The target is a SWIM-type domain-containing protein from Pentapetalae.

Target sequence: MSATSLVAETVWKSVESTRSVTQHQLSILHFLYGKNFERATKIVDQRGVKRISADPSGRYIFQVVGESRTKEDYYCFAENYCACYSFFYDIVNRREQLCCKHQLAARLAASLEACVEVKVTDEQLAQLLSKL

Starting nanobody, numbered sequentially along the chain: QVQLQESGGGLVQPGSSLRLSCAASGFFFSGFGMHWVRQAPGKGPEWVSSIAARGDTTNYATSVKGRFSISRDNPSKTLYLQMNSLRPEDSAVYYCARGLTASSGSSLSDIDYRGQGTQVTVSS

Predicted starting complex, target first:
């Protein structure tokens, strides 16, 4: 684990515990992630992160808005934030930059309680996941 | 380059209403509480109102409670102040301002950046 990754996690843990972000913390995250973080803040500003939560299991995923004409949305799995690169690498997309901005948007929105909350049944979530 | 651009000021009669707007750019708008501050000629700045980053909490100075209403639209990065029942003592330059954190706050010390201002004049 790099020193850069340790700094990033320290900042993220602070943002997550306080449910707020300072300009200083934003500057650090922007320095570490570059334009992908800038793009993530824009997605969050546009309310582009949905948290789809299932009853009764309590499992959830994040749906992050896609900008293409095909209307394809990008999905992030909550229980594997750190493992999202590996999971996305194998299943969804191998383009690291795209994964980085959507993963960052999901984490930022969740940390700030800025997600659009969507409730579904476990059956509905399973059906959604089967289409991936 | 943070920018806050106020508009909607003007000359109105007592009892009138005005709606101020503030277009924000150059920063993560949803991450910060926002404020209105005013300054009358020959006086120091006076904090007027604030709204939390998510828009769920608002605060008002006692001099404007019940007459003014702050709101925001995060997708358009716009802050608003609806001013009703305007009085001559409301005459001032009104400034849009960014808070230090996501919370609404309730004082000038909670602000780290302000715009250029828009003039409101209430005169018979």
């Amino acid at each position: 684990m790099s020193a850069t990754s340790l700094v990033a996690e320290t900042v993220w843990k602070s943002v997550e515990s306080t449910r707020s972000v300072t300009q200083h913390q934003l500057s650090i995250l922007h320095f570490l992630y570059g334009k992908n973080f800038e793009r993530a803040t824009k997605i969050v500003d546009q309310r582009g992160v949905k948290r789809i939560s299932a009853d009764p299991s309590g499992r959830y995923i994040f749906q992050v808005v896609g900008e293409s004409r095909t209307k394809e949305d990008y999905y992030c799995f909550a229980e594997n934030y750190c493992a999202c690169y590996s999971f996305f690498y194998d299943i969804v997309n191998r383009r690291e930059q795209l994964c980085c901005k959507h993963q960052l948007a999901a984490r930022l929105a969740a940390s700030l309680e800025a997600c659009v909350e969507v409730k579904v049944t476990d059956e509905q979530l399973a059906q959604l996941l089967s289409k991936l | 380059q943070v920018q806050l651009q106020e508009s909607g000021g003007g000359l109105v009669q007592p009892g009138s209403s005005l709606r101020l707007s503030c277009a924000a750019s150059g920063f993560f708008f949803s991450g910060f509480g926002m404020h209105w501050v005013r300054q009358a000629p020959g006086k120091g700045p006076e904090w007027v109102s604030s709204i939390a980053a998510r828009g769920d909490t608002t605060n008002y100075a006692t001099s404007v409670k019940g007459r003014f209403s702050i709101s925001r639209d995060n997708p358009s990065k716009t802050l608003y102040l609806q001013m009703n029942s305007l009085r001559p003592e409301d005459s001032a330059v009104y400034y849009c301002a960014r808070g230090l954190t996501a919370s609404s706050g309730s004082s000038l010390s909670d602000i780290d950046y302000r715009g250029q201002g828009t003039q409101v004049t209430v005169s018979s």

All structures here are computed, and the effects on binding are estimates drawn from them that no experiment has tested.

## Candidate 1: R98S

The R98S variant is predicted to be a far worse binder than the starting design, which remains the incumbent. Arg98 in the binder's CDR3 only grazes target Gln23, yet with serine there the nanobody cannot be placed reliably. So light a contact does not explain so large a loss.

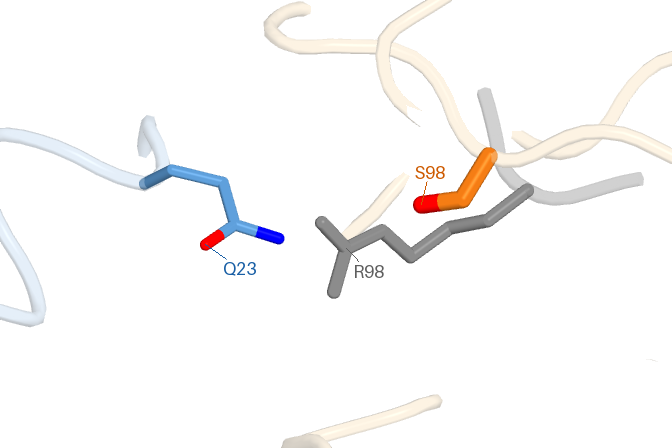
R98S beside target Gln23, with the old side chain in gray, the new one in orange and target residues in blue. Here and below, any dashes link polar atoms that lie close in one sampled model; the text goes by what most predictions agree on, which may be fewer bonds.

## Candidate 2: A102S

The model indicates that A102S strengthens the interface, and this candidate becomes the incumbent. Ala102 in CDR3 hardly reaches target Ser20, whereas serine rests against it and hydrogen-bonds to the backbone of target Val21. A small hydroxyl side chain plausibly suits this loop's accessible main chain. Elsewhere, binder Arg54 gains a hydrogen bond to the backbone of target Glu113.

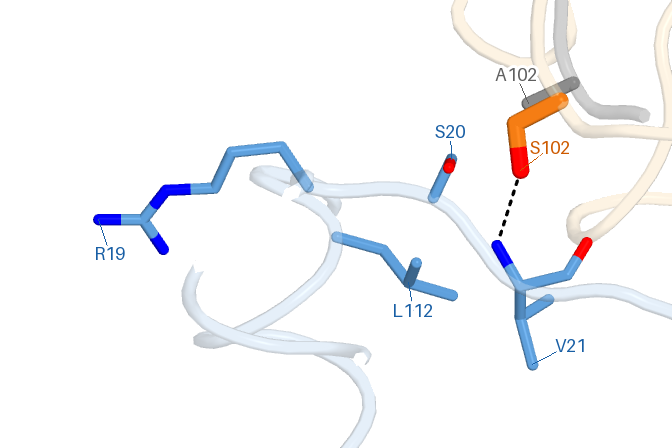
A102S with target Arg19, Ser20, Val21 and Leu112.

## Candidate 3: S30R

For predicted binding, S30R is strongly detrimental and is discarded. Ser30 in CDR1 sits against target Asp45 and hydrogen-bonds to it through both backbone and side chain. Arginine yields no dependable pose, suggesting that a complementary charge cannot replace this close fit.

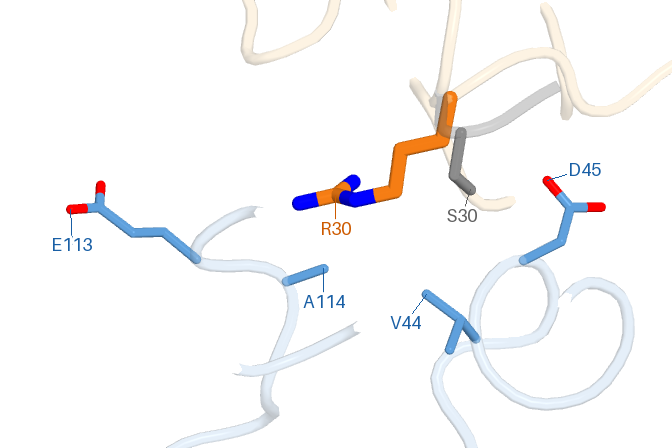
S30R with target Val44, Asp45, Glu113 and Ala114.

## Candidate 4: S102Q

In the model, S102Q looks like a much poorer binder than the incumbent, so Ser102 stays. Glutamine still lies against target Ser20 but loses the hydrogen bond to the Val21 backbone. Its polar group probably extends too far to take the hydroxyl's place.

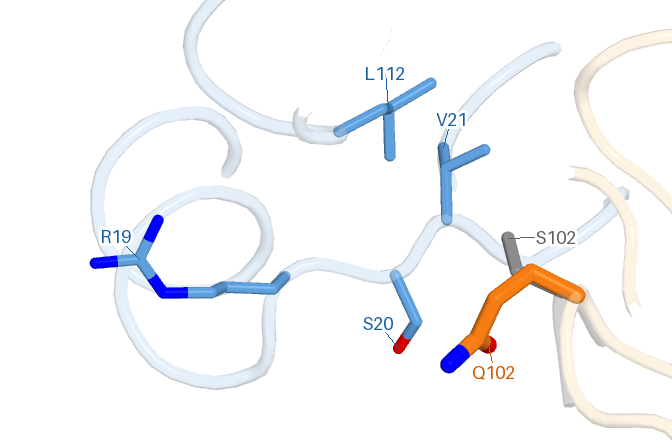
S102Q with target Arg19, Ser20, Val21 and Leu112.

## Candidate 5: S30Y

Modelling suggests that S30Y greatly weakens the interface, and the incumbent stands. Tyrosine retains the backbone hydrogen bond and packing with target Asp45, and adds contact with target Ala114 and a hydrogen bond to target Arg47. These additions apparently cannot compensate for losing serine's side-chain bond to Asp45.

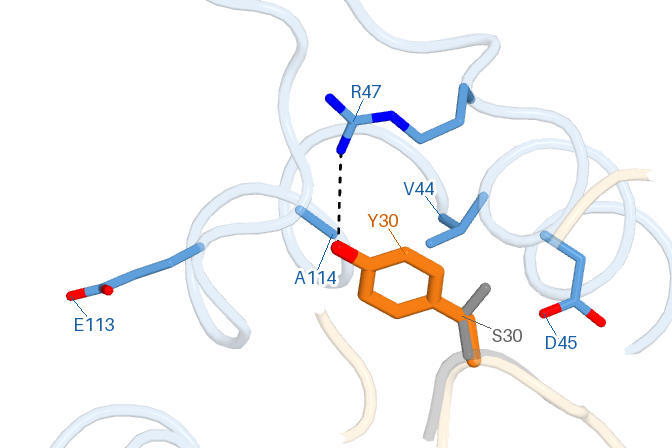
S30Y with target Val44, Asp45, Arg47, Glu113 and Ala114.

## Candidate 6: S103R

S103R is predicted to benefit binding and joins A102S in the incumbent. Ser103 in CDR3 has no persistent contact with the target, while the longer arginine hydrogen-bonds to the backbone of target Thr18. The main chain of binder Ser102 also gains hydrogen bonds to target Ser20 and the Val21 backbone, so the benefit may lie partly in a better-seated CDR3.

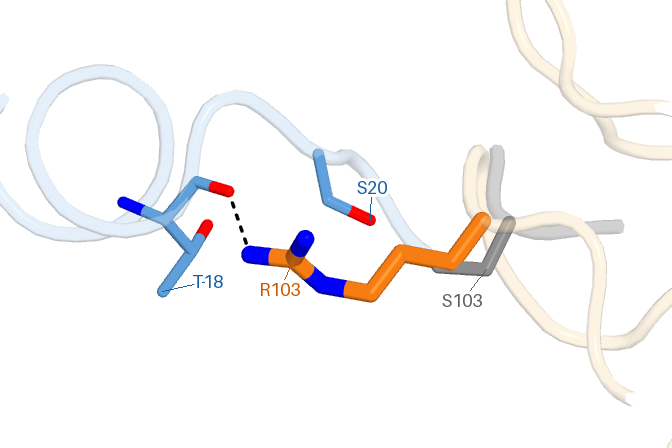
S103R with target Thr18 and Ser20.

## Candidate 7: T101R

The T101R variant is expected to bind less well than the incumbent and is set aside. Thr101 in CDR3 brushes target Ser20, Val21 and Thr22. Arginine settles against Thr22, while binder Arg103 loses its bond to target Thr18. Placing another positive charge so near Arg103 may be unfavorable.

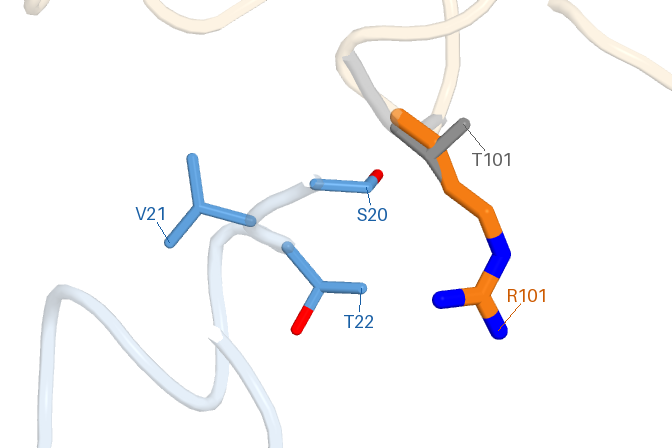
T101R with target Ser20, Val21 and Thr22.

## Candidate 8: R54Y

According to the model, R54Y weakens the interface severely, so Arg54 is retained. This CDR2 arginine lies against target Glu113, forming a salt bridge with its side chain and a hydrogen bond with its backbone. Tyrosine contacts target Ala114 instead, and binder Ser102 loses its backbone bond to target Ser20. The missing charge pair is a likely cause.

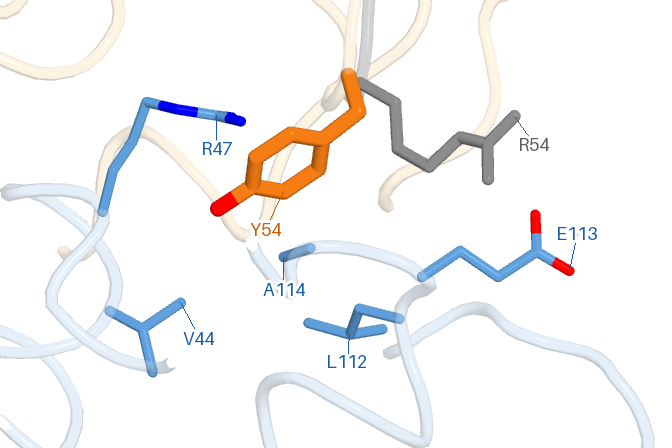
R54Y with target Val44, Arg47, Leu112, Glu113 and Ala114.

## Candidate 9: S30K

The computed effect of S30K on binding is highly detrimental, and the change is rejected. Like arginine, lysine leaves the complex without a well-defined arrangement. A long, flexible cation seems unable to reproduce serine's short-range hydrogen bonding with target Asp45.

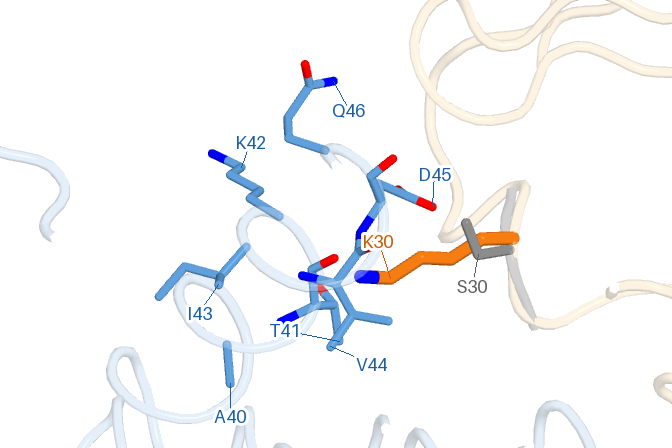
The S30K variant laid onto the incumbent's pose, with target residues Ala40 through Gln46.

## Candidate 10: L100D

As modelled, L100D is a worse binder than the incumbent and is not kept. Leu100 in CDR3 lightly touches target Val21, Thr22 and Gln23. Aspartate forms a main-chain hydrogen bond with the Gln23 backbone, and binder Arg103 gains a bond to target Ser20. However, binder Arg98 loses the hydrogen bond it makes to Gln23 in the incumbent, and binder Ser102 loses its backbone bond and packing with Ser20. The losses appear to outweigh the gains.

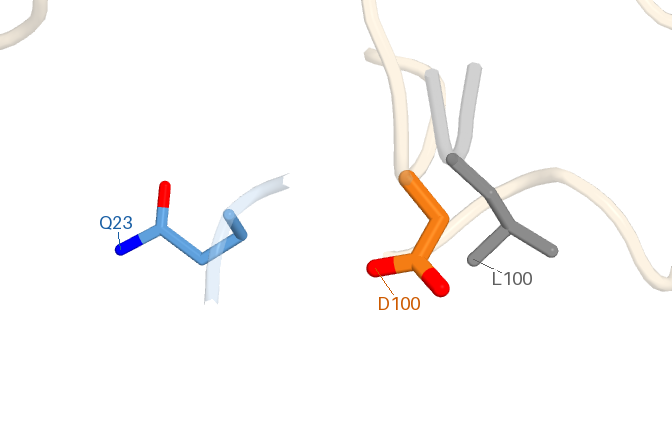
L100D with target Gln23.

## Candidate 11: F28L

The prediction is that F28L sharply weakens the interface, leaving the incumbent in place. Phe28 in CDR1 nestles among the target's helical residues Leu26, Thr41, Val44, Asp45, Leu108 and Leu112. Leucine reaches only Leu26, Thr41 and Val44, and binder Ser102 loses its hydrogen bonds to target Ser20 and Val21. The aromatic ring probably fills this largely hydrophobic site in a way that also helps position CDR3.

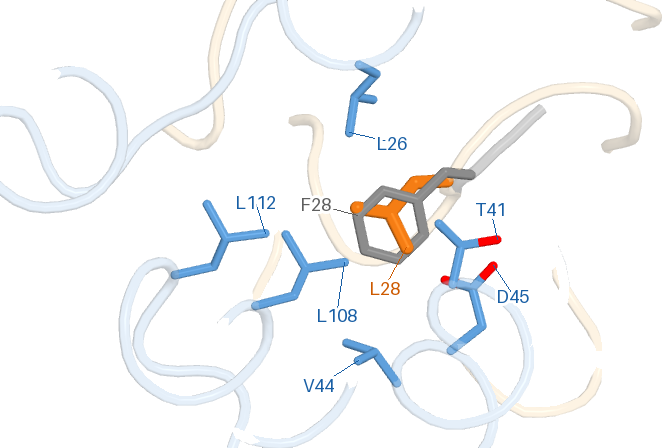
F28L with target Leu26, Thr41, Val44, Asp45, Leu108 and Leu112.

## Candidate 12: T101I

For modelled binding, T101I is very harmful and is dropped. Threonine's glancing contacts with target Ser20, Val21 and Thr22 give way to a complex with no reliable pose. A wholly nonpolar side chain may suit this spot poorly, though the contacts do not establish the cause.

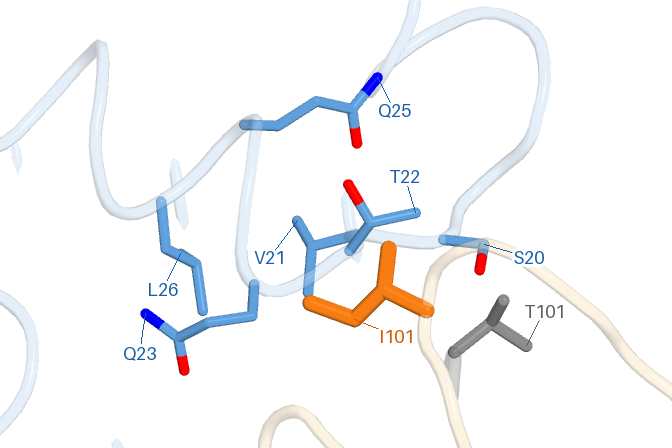
The T101I variant laid onto the incumbent's pose, with target Ser20 through Gln23, Gln25 and Leu26.

## Candidate 13: G31A

The G31A variant is predicted to be a weaker binder than the incumbent, which keeps its glycine. Gly31 in CDR1 skims target Val21, and alanine adds only faint contact with target Leu26 and Leu112. Meanwhile, binder Ser102 loses its hydrogen bonds to target Ser20 and Val21. Even a methyl group may disturb the way CDR3 meets this loop.

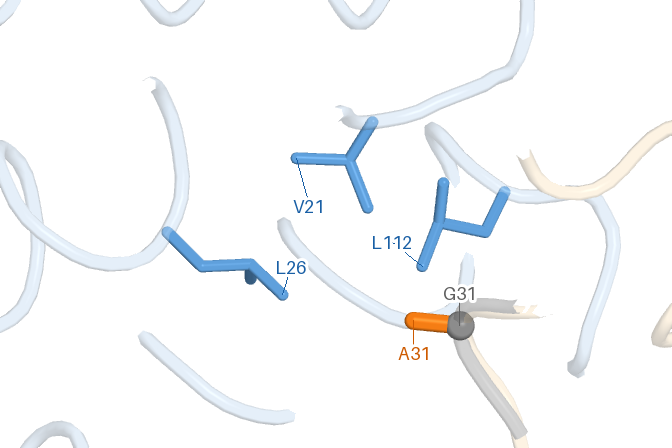
G31A with target Val21, Leu26 and Leu112.

## Candidate 14: S30I

The model finds that S30I makes the interface much weaker, and Ser30 remains. Isoleucine leans on target Val44 and Asp45 and keeps the backbone bond to Asp45, but has no hydroxyl to offer the carboxylate. Backbone bonds from binder Pro75 to target Gln46 and from binder Ser102 to target Ser20 also disappear. As with the other replacements here, serine's small size and hydroxyl placement seem to matter.

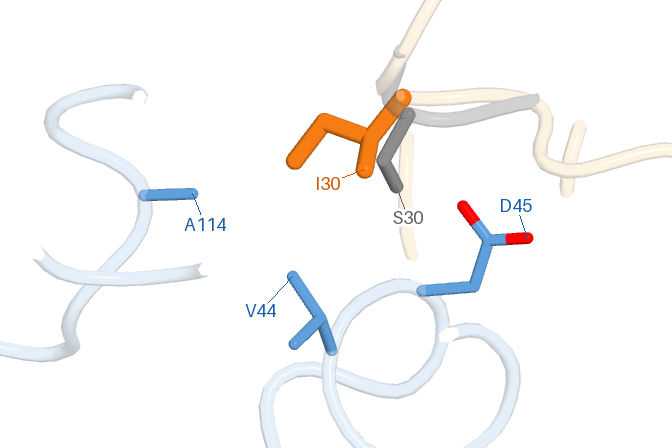
S30I with target Val44, Asp45 and Ala114.

## Candidate 15: T101D

For predicted binding, T101D is beneficial, and it enters the incumbent alongside A102S and S103R. Aspartate rests against target Thr22, which threonine only brushed, while binder Arg103 loses its bond to target Thr18. T101R produces the same contact changes with the opposite outcome, so contacts alone do not explain the gain. Charge may, since aspartate could offset the nearby binder Arg103.

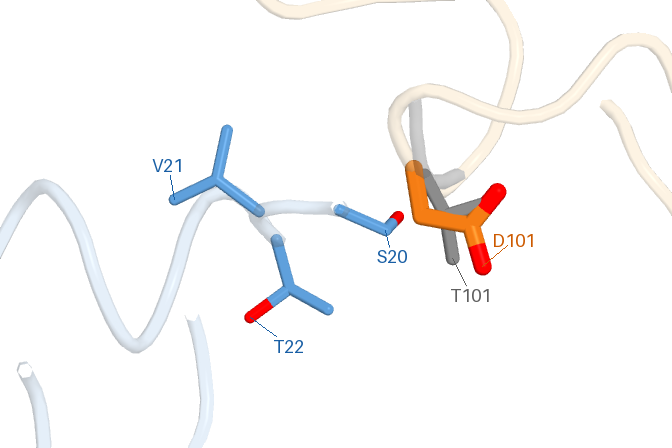
T101D with target Ser20, Val21 and Thr22.

## Candidate 16: G31Y

The G31Y variant is expected to bind far worse than the incumbent and is discarded. Glycine makes only marginal contact with target Val21, and with tyrosine no trustworthy pose emerges. Together with G31A, this suggests that the position has little room for a side chain.

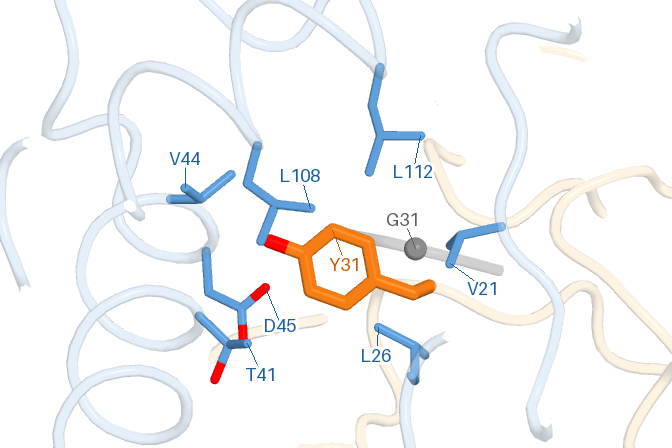
G31Y with target Val21, Leu26, Thr41, Val44, Asp45, Leu108 and Leu112.

## The final design and the target's preferences

The best design overall is A102S/S103R/T101D, which is predicted to bind far better than the starting nanobody and has a confidently modelled interface.

Final sequence: QVQLQESGGGLVQPGSSLRLSCAASGFFFSGFGMHWVRQAPGKGPEWVSSIAARGDTTNYATSVKGRFSISRDNPSKTLYLQMNSLRPEDSAVYYCARGLDSRSGSSLSDIDYRGQGTQVTVSS

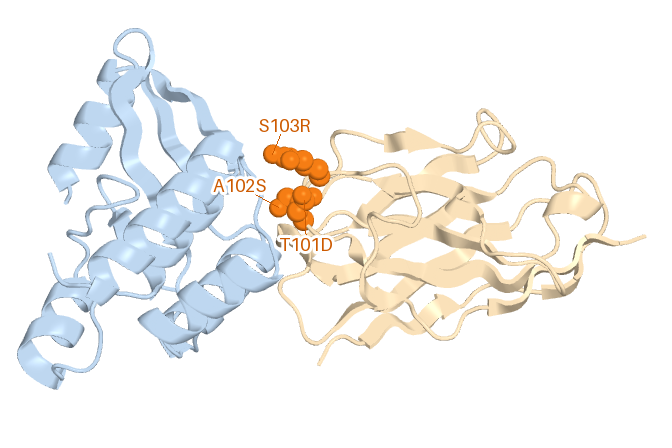
The final complex, with the target in pale blue, the binder in pale orange and the side chains changed by A102S/S103R/T101D as orange spheres.

The predictions favor preserving CDR1, with aromatic Phe28 among the target's helices, Ser30 hydrogen-bonded to target Asp45, and glycine at position 31. Asp45 also engages the backbone of binder Phe29 and forms a salt bridge with framework Lys77. Binder Phe32 lies against target Thr22, Gln23 and Leu26, and framework Pro75 meets target Gln46 and Arg47, although none of these supporting positions is varied. Arginine is favored at binder position 54, paired with target Glu113, and at 98, bonded to target Gln23.

The predicted gains all come from CDR3, along the target loop from Ser20 to Thr22. Here the binder does best with acidic Asp101, a small hydroxyl at 102 to reach the target backbone, and a long arginine at 103, with Leu100 retained. The predictions disfavor larger residues at 30 and 31, leucine at 28, tyrosine at 54, serine at 98, aspartate at 100, arginine or isoleucine at 101, and glutamine at 102. More broadly, they argue against adding contacts at the expense of the hydrogen bonds made by binder Ser30 and Ser102.